The surface covered by this nanobody is a patch of β-strands on the DNA-binding histone-like protein HU from Mycoplasmatota, together with the end of a helix and the loop that follows it. The patch is rich in lysine and asparagine, with an acidic edge near the helix.

The target sequence is: MTKKELIKITSEKTGFQHAMVESILEEMVNILIEEVANENQVTISGLGVLNSKLIPSKTKQHNITKETIIIPEKMAPKFKFSNVFKQKINDAYQKIKK

The starting binder is: QVQLVESGGGLVQAGGSLRLSCAASGSTSLLENYGWYRQAPGKQREVVATSYSPDDNEYADSVKGRFTISRDNDKNTVDLQMNNLKPEDTADYYCRAKEQDPYYRGNAYWGQGTQVTVSS

The two are predicted to dock like this:
Amino acid sequence: MTKKELIKITSEKTGFQHAMVESILEEMVNILIEEVANENQVTISGLGVLNSKLIPSKTKQHNITKETIIIPEKMAPKFKFSNVFKQKINDAYQKIKK
Amino acid sequence: QVQLVESGGGLVQAGGSLRLSCAASGSTSLLENYGWYRQAPGKQREVVATSYSPDDNEYADSVKGRFTISRDNDKNTVDLQMNNLKPEDTADYYCRAKEQDPYYRGNAYWGQGTQVTVSS
Repeated sequence: MTKKELIKITSEKTGFQHAMVESILEEMVNILIEEVANENQVTISGLGVLNSKLIPSKTKQHNITKETIIIPEKMAPKFKFSNVFKQKINDAYQKIKK
Repeated sequence: QVQLVESGGGLVQAGGSLRLSCAASGSTSLLENYGWYRQAPGKQREVVATSYSPDDNEYADSVKGRFTISRDNDKNTVDLQMNNLKPEDTADYYCRAKEQDPYYRGNAYWGQGTQVTVSS
């Protein structure tokens, strides 16, 4: 399922116009990026928790030119699924299996 | 307004164990994420372990299975149990803590470090 397909199905199920659903999804993603970049934890009940960790800067030698390359520090994102989400997936699977 | 103080470093023989402790003091109510970092002589600082919550921890591949991070939010401490130590674990070890703020960039704090030397 692509982002475009997700927006289309959400539009059909909610009755909201496609452009409205797209704008909301894109802004939610932008807000998540900003929060995670600030090392803020984001909890989405029923789905999971976004975190990040600081990766310190490092230097290495370029394999070809032998020049020193500085890799700046960065925020590495991490996601952990909630137990509720995992349980709901397994419940849905059992219904499909039957 | 937060101070982090590491303790528990020292000299240990290879195969031995150490427990590092990091005590947070001051305005600690917003502290959420904790980490242990290390810097070996002549090397650059690297992340060793991260605690996102008491039950959600992550480790560098080089220490996985040997090191255990644990935290006590009531005592404002984060510990690093280091088992089966190797000479390559020789480094200065630093505690880091980060405030969580949904509207403003929270502060990050570093401890002064504690030295670990592993002899062969």

The binder's CDR2 lies against HU Lys53, Lys78 and Lys80, its CDR3 follows HU Asn38 to Gln41, and its framework meets HU between Leu54 and Thr59. Numbering is sequential along each chain and follows no antibody scheme. All structures and binding effects described here are computed rather than measured. Each candidate is compared with the parent, the best design so far, and its replacements are kept only if it improves on that parent.

In the starting binder, Y52D+P102G is predicted to leave binding about the same. Binder Tyr52 rests against HU Asn51, Lys53 and Lys78, whereas aspartate forms a salt bridge with Lys53. Glycine gives up the faint contact of binder Pro102 with HU Glu35. The binder shifts and exchanges framework contacts, so gains and losses may cancel.

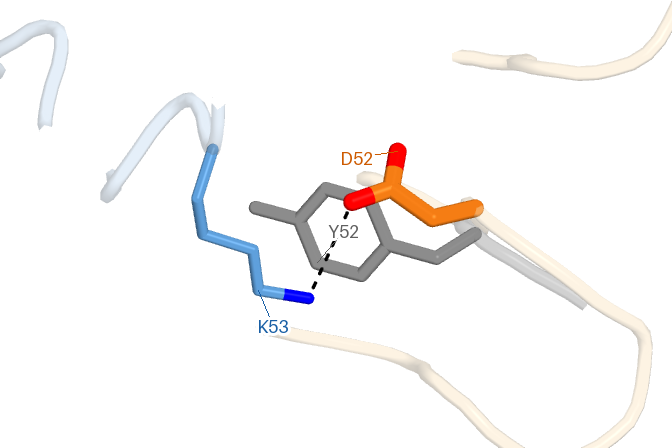
Y52D beside HU Lys53, with the old binder laid onto the new pose, the old side chain gray, the new one orange and the target blue. Here and below, any dashes link polar atoms that lie close in one sampled model; the description keeps to bonds found in a majority of the models.

Should the binder carry N33T+D56I, its affinity is expected to fall sharply. In the parent, binder Asn33 only grazes HU, while Asp56 pairs with HU Lys78 and leans on Lys80. Isoleucine cannot keep that charge pair, but without a reliable pose neither replacement can be singled out.

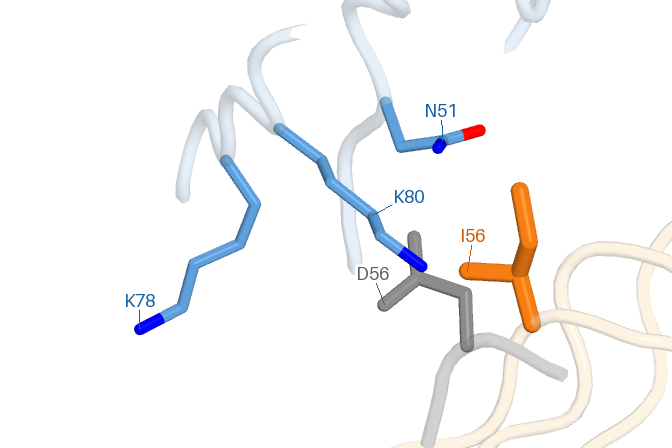
D56I with HU Asn51, Lys78 and Lys80.

The binder with R96L+R105I is predicted to bind far less avidly than the parent. Binder Arg96 forms a salt bridge with HU Glu39 and lies against Leu54, while binder Arg105 brushes HU Asn38. No dependable pose emerges, plausibly because two positive charges are withdrawn from the acidic edge.

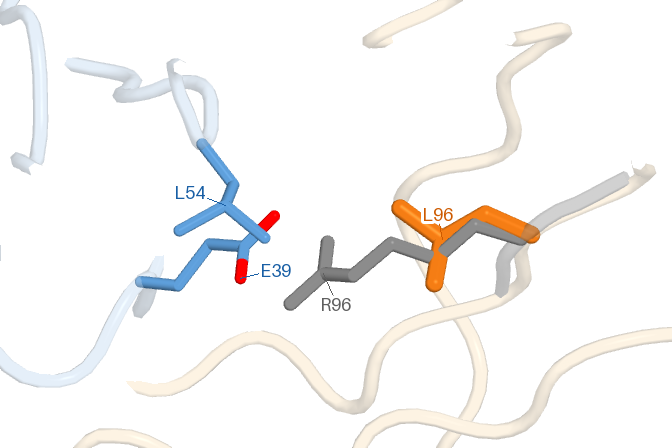
R96L laid onto the parent's pose, with HU Glu39 and Leu54.

Next to the parent, the Y52D+Q100Y variant is computed to bind worse. Besides losing the Tyr52 ring, it alters binder Gln100, which sits against HU Asn40 and hydrogen-bonds to the backbone of Gln41. Since Y52D is tolerated alongside P102G, suspicion falls on the bulky Tyr100, although the pose is too uncertain to confirm this.

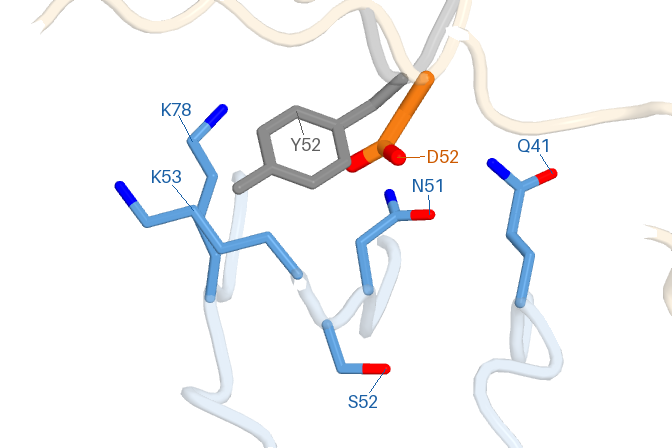
Y52D on the parent's pose, near HU Asn51, Lys53 and Lys78.

For E58R+D101E, the predicted result is a large loss of binding relative to the parent. Binder Glu58 pairs with HU Lys53, and the backbone of binder Asp101 bonds to HU Asn40. The candidate cannot be placed reliably, but arginine facing lysine would turn attraction into repulsion.

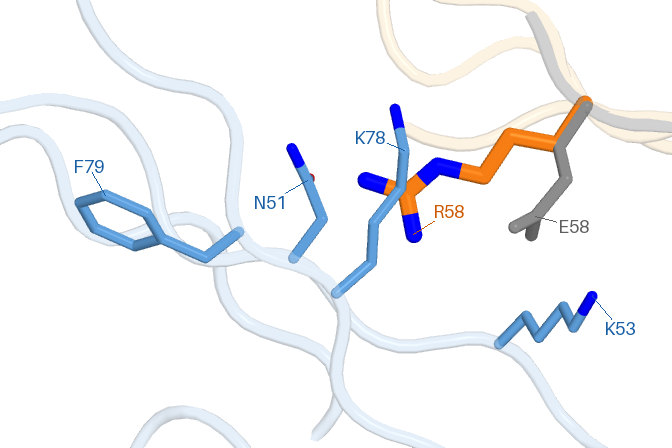
E58R on the parent's pose, near HU Lys53 and Lys78.

In this binder, E32M+Y103S boosts predicted binding, and the candidate becomes the parent. Binder residue 32 skims HU Gln41 before and after, and binder residue 103 makes no lasting contact in either form. A hydrogen bond from binder Gln44 to HU Thr59 is even lost, so the contacts do not explain the gain.

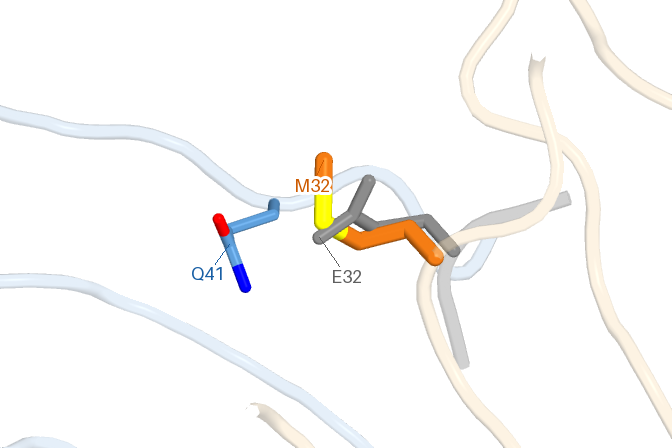
E32M beside HU Gln41.

Should the binder carry D56Y, its modelled affinity falls. Tyrosine lies against HU Lys78 and Lys80 but forfeits the aspartate's salt bridge. Although binder Glu58 takes up pairing with HU Lys78, the ring apparently offers too little to repay the lost charge.

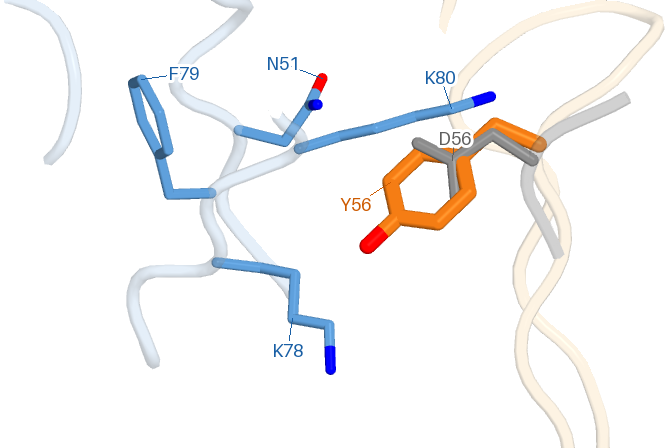
D56Y with HU Asn51, Lys78, Phe79 and Lys80.

The binder with Y104H is expected to bind more avidly than the parent, and the replacement is kept. Binder Tyr104 hardly reaches HU Asn40, whereas histidine settles against HU Glu34, Glu35 and Asn38 and hydrogen-bonds to Glu35. The smaller polar ring seems well suited to this acidic helix end. Binder Gln44 also regains its bond to HU Thr59.

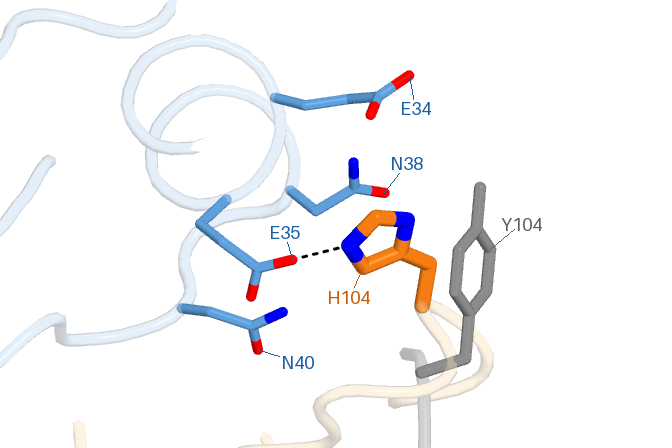
Y104H with HU Glu34, Glu35, Asn38 and Asn40.

Next to the parent, the D101S+P102G variant is predicted to bind much worse. Binder residue 101 loses its backbone hydrogen bond to HU Asn40, and binder residue 102 its light contacts with HU Glu35 and Asn40. The pose shifts, costing binder Tyr37 its bond to the HU Leu54 backbone. Exchanging rigid proline for flexible glycine may loosen CDR3, though the earlier candidate with P102G holds level.

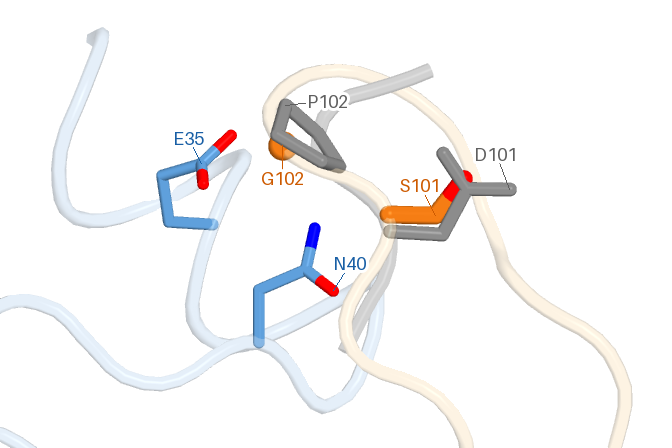
D101S+P102G with HU Glu35 and Asn40.

For E99L, the computed result is a large loss of binding. Binder Glu99 scarcely meets HU Asn40 and leucine finds no stable partner, yet the binder moves and its Tyr37 loses contacts with HU Leu54 and Pro56. Direct contacts explain little here; the glutamate may support the shape of CDR3.

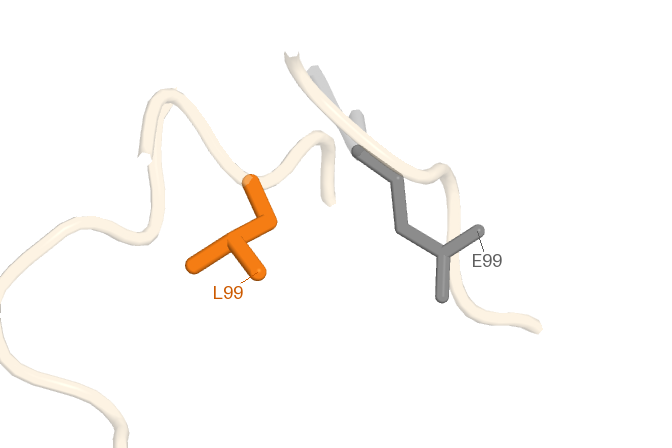
E99L, with no target residue close enough to be drawn.

In this binder, K98N+D101E greatly reduces predicted binding. Binder Lys98 hydrogen-bonds to the backbone of HU Asn38 and lies along Glu39, a role probably beyond the shorter, neutral asparagine. No trustworthy pose is found, and lengthening binder Asp101 beside HU Asn40 may contribute.

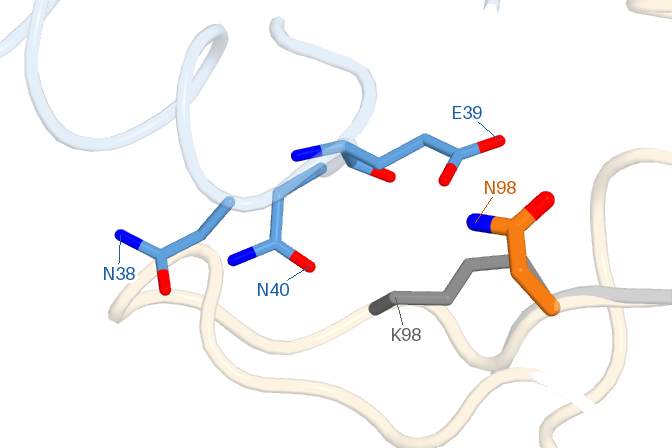
K98N on the parent's pose, with HU Asn38, Glu39 and Asn40.

Should the binder carry Y52F+P102L, its affinity is predicted to drop steeply. In this parent, binder Tyr52 adds a backbone hydrogen bond with HU Gln41 to its strand contacts. Phenylalanine removes only the hydroxyl, while leucine removes proline's constraint on CDR3. With the pose unresolved, either could be responsible.

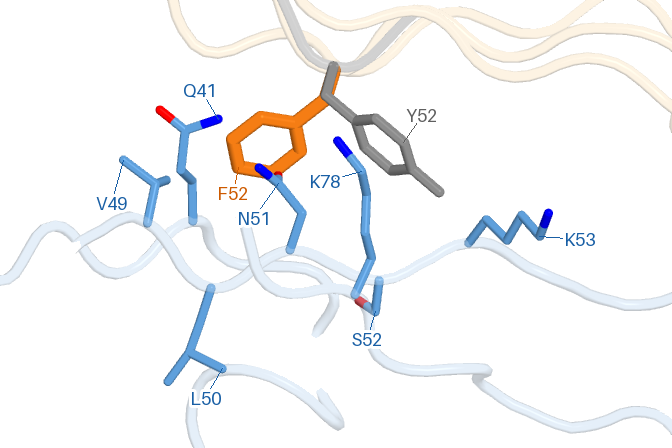
Y52F on the parent's pose, near HU Gln41, Asn51, Lys53 and Lys78.

The binder with Y52L alone is expected to bind far less avidly than the parent. It has no reliable pose, but leucine presumably offers neither tyrosine's flat face for HU Asn51, Lys53 and Lys78 nor aspartate's compensating charge.

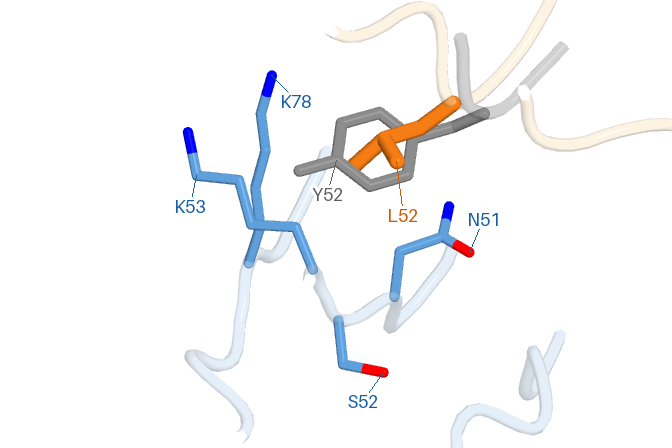
Y52L with HU Asn51, Ser52, Lys53 and Lys78.

Next to the parent, the Y52F+D56K variant is modelled as binding much worse. Lysine replaces the binder's acidic partner for HU Lys78 and may be repelled by both that residue and Lys80. The placement is uncertain, however, and Y52F could share the blame.

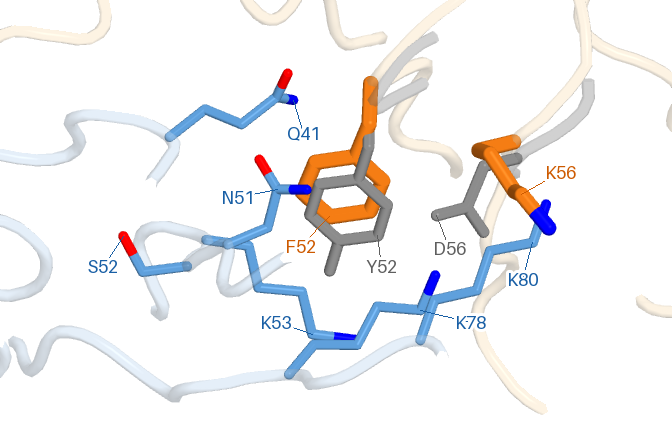
Y52F+D56K on the parent's pose, near HU Lys53, Lys78 and Lys80.

For D55K+R96H, the predicted result is a heavy loss of binding. Binder Asp55 bonds through its backbone to HU Lys80, so lysine here would bring like charges together. Histidine, short and mostly neutral, is unlikely to preserve the salt bridge from binder Arg96 to HU Glu39. No settled pose is available to test either inference.

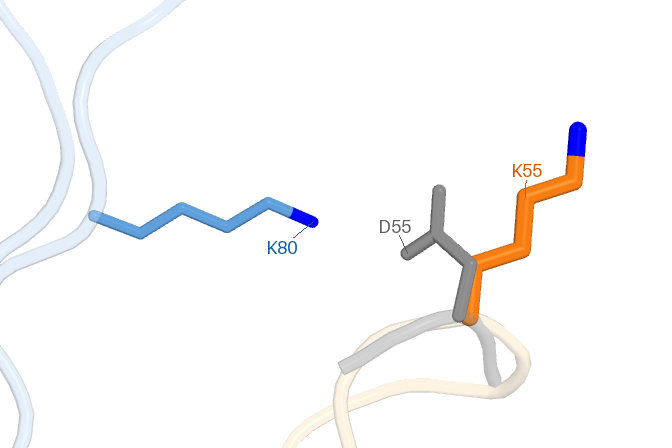
D55K on the parent's pose, beside HU Lys80.

In this binder, D56W+D101S boosts computed binding, and both replacements are carried forward. Tryptophan surrenders the salt bridge but spreads across HU Val49, Leu50, Asn51, Lys78, Phe79 and Lys80. Binder Ser101 keeps the backbone bond to HU Asn40, and binder Asn33 gains a hydrogen bond to HU Asn51, although binder Tyr52 and Asp55 lose their backbone bonds to HU Gln41 and Lys80. The indole spans two strands, which may repay the lost charge where tyrosine cannot, but its effect is not isolated.

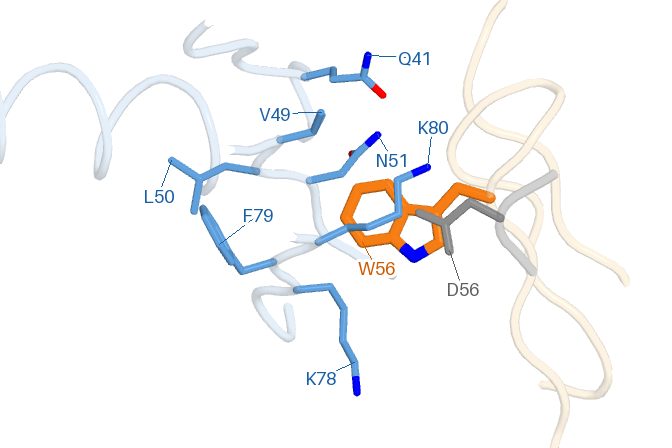
D56W with HU Val49 to Asn51 and Lys78 to Lys80.

Should the binder carry W56F+P102L, its affinity is expected to fall. Phenylalanine reaches only HU Lys78 and Lys80, as tyrosine does, and binder Asn33 and Tyr52 lose their bonds to HU Asn51. Binder Leu102 keeps proline's slight contacts, so the smaller ring is the likelier cause, though an effect on CDR3 remains possible.

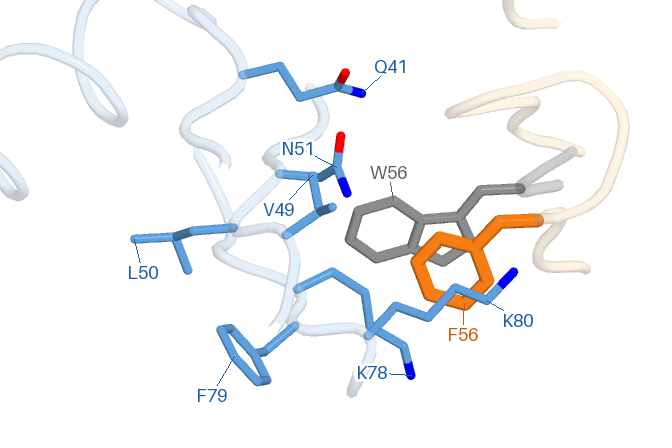
W56F with HU Val49 to Asn51 and Lys78 to Lys80.

The binder with R96I is predicted to bind far less avidly than the parent. Isoleucine retains neither the salt bridge to HU Glu39 nor the contact with HU Leu54, and binder Asn33 loses its hold on HU Glu39 and Ser52. Together with the leucine and histidine candidates, this single replacement suggests that arginine's reach and charge matter here.

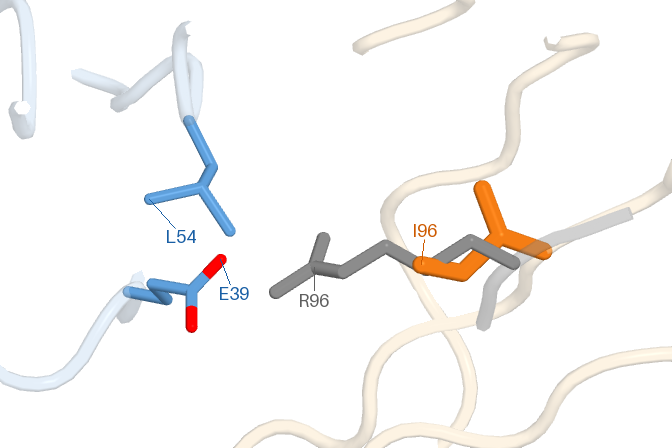
R96I with HU Glu39 and Leu54.

The best design overall carries E32M+D56W+D101S+Y103S+Y104H. It has a confidently modelled interface and is predicted to bind far better than the starting binder.

Its sequence is: QVQLVESGGGLVQAGGSLRLSCAASGSTSLLMNYGWYRQAPGKQREVVATSYSPDWNEYADSVKGRFTISRDNDKNTVDLQMNNLKPEDTADYYCRAKEQSPSHRGNAYWGQGTQVTVSS

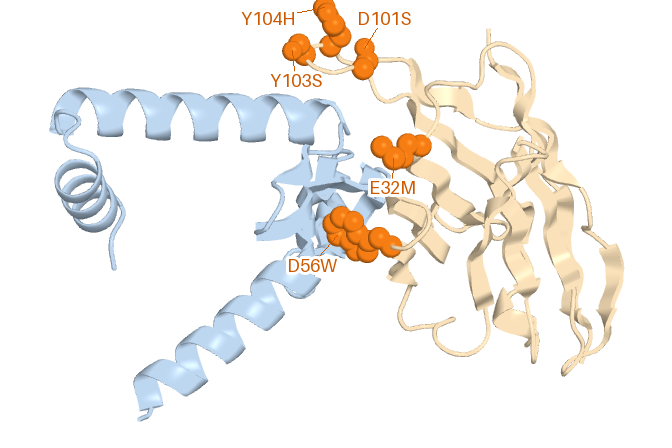
The final complex, with HU pale blue, the binder pale orange and the side chains that differ from the start as orange spheres.

The predictions favor a binder that matches the two differently charged parts of this surface. Toward HU Asn38 and Glu39, they favor long basic side chains, most clearly binder Arg96 and probably Lys98. Toward the lysine-rich strands, they favor an acid at binder position 58, tyrosine at 52 and tryptophan at 56, where smaller rings cover less. Histidine is preferred to tyrosine at binder position 104, although in the final complex its contact is a backbone bond to HU Asn40. Binder Tyr37, Gln44 and Arg45 complete the interface along HU Leu54 to Thr59, while Met32 and Ser103 help as a pair for reasons that remain unclear.

The predictions disfavor shortening binder Arg96 and placing leucine at 52 or 99, even though Glu99 makes almost no contact. On the weaker evidence of paired replacements, they also disfavor positive charge at binder positions 55, 56 and 58, and show no benefit from removing Pro102.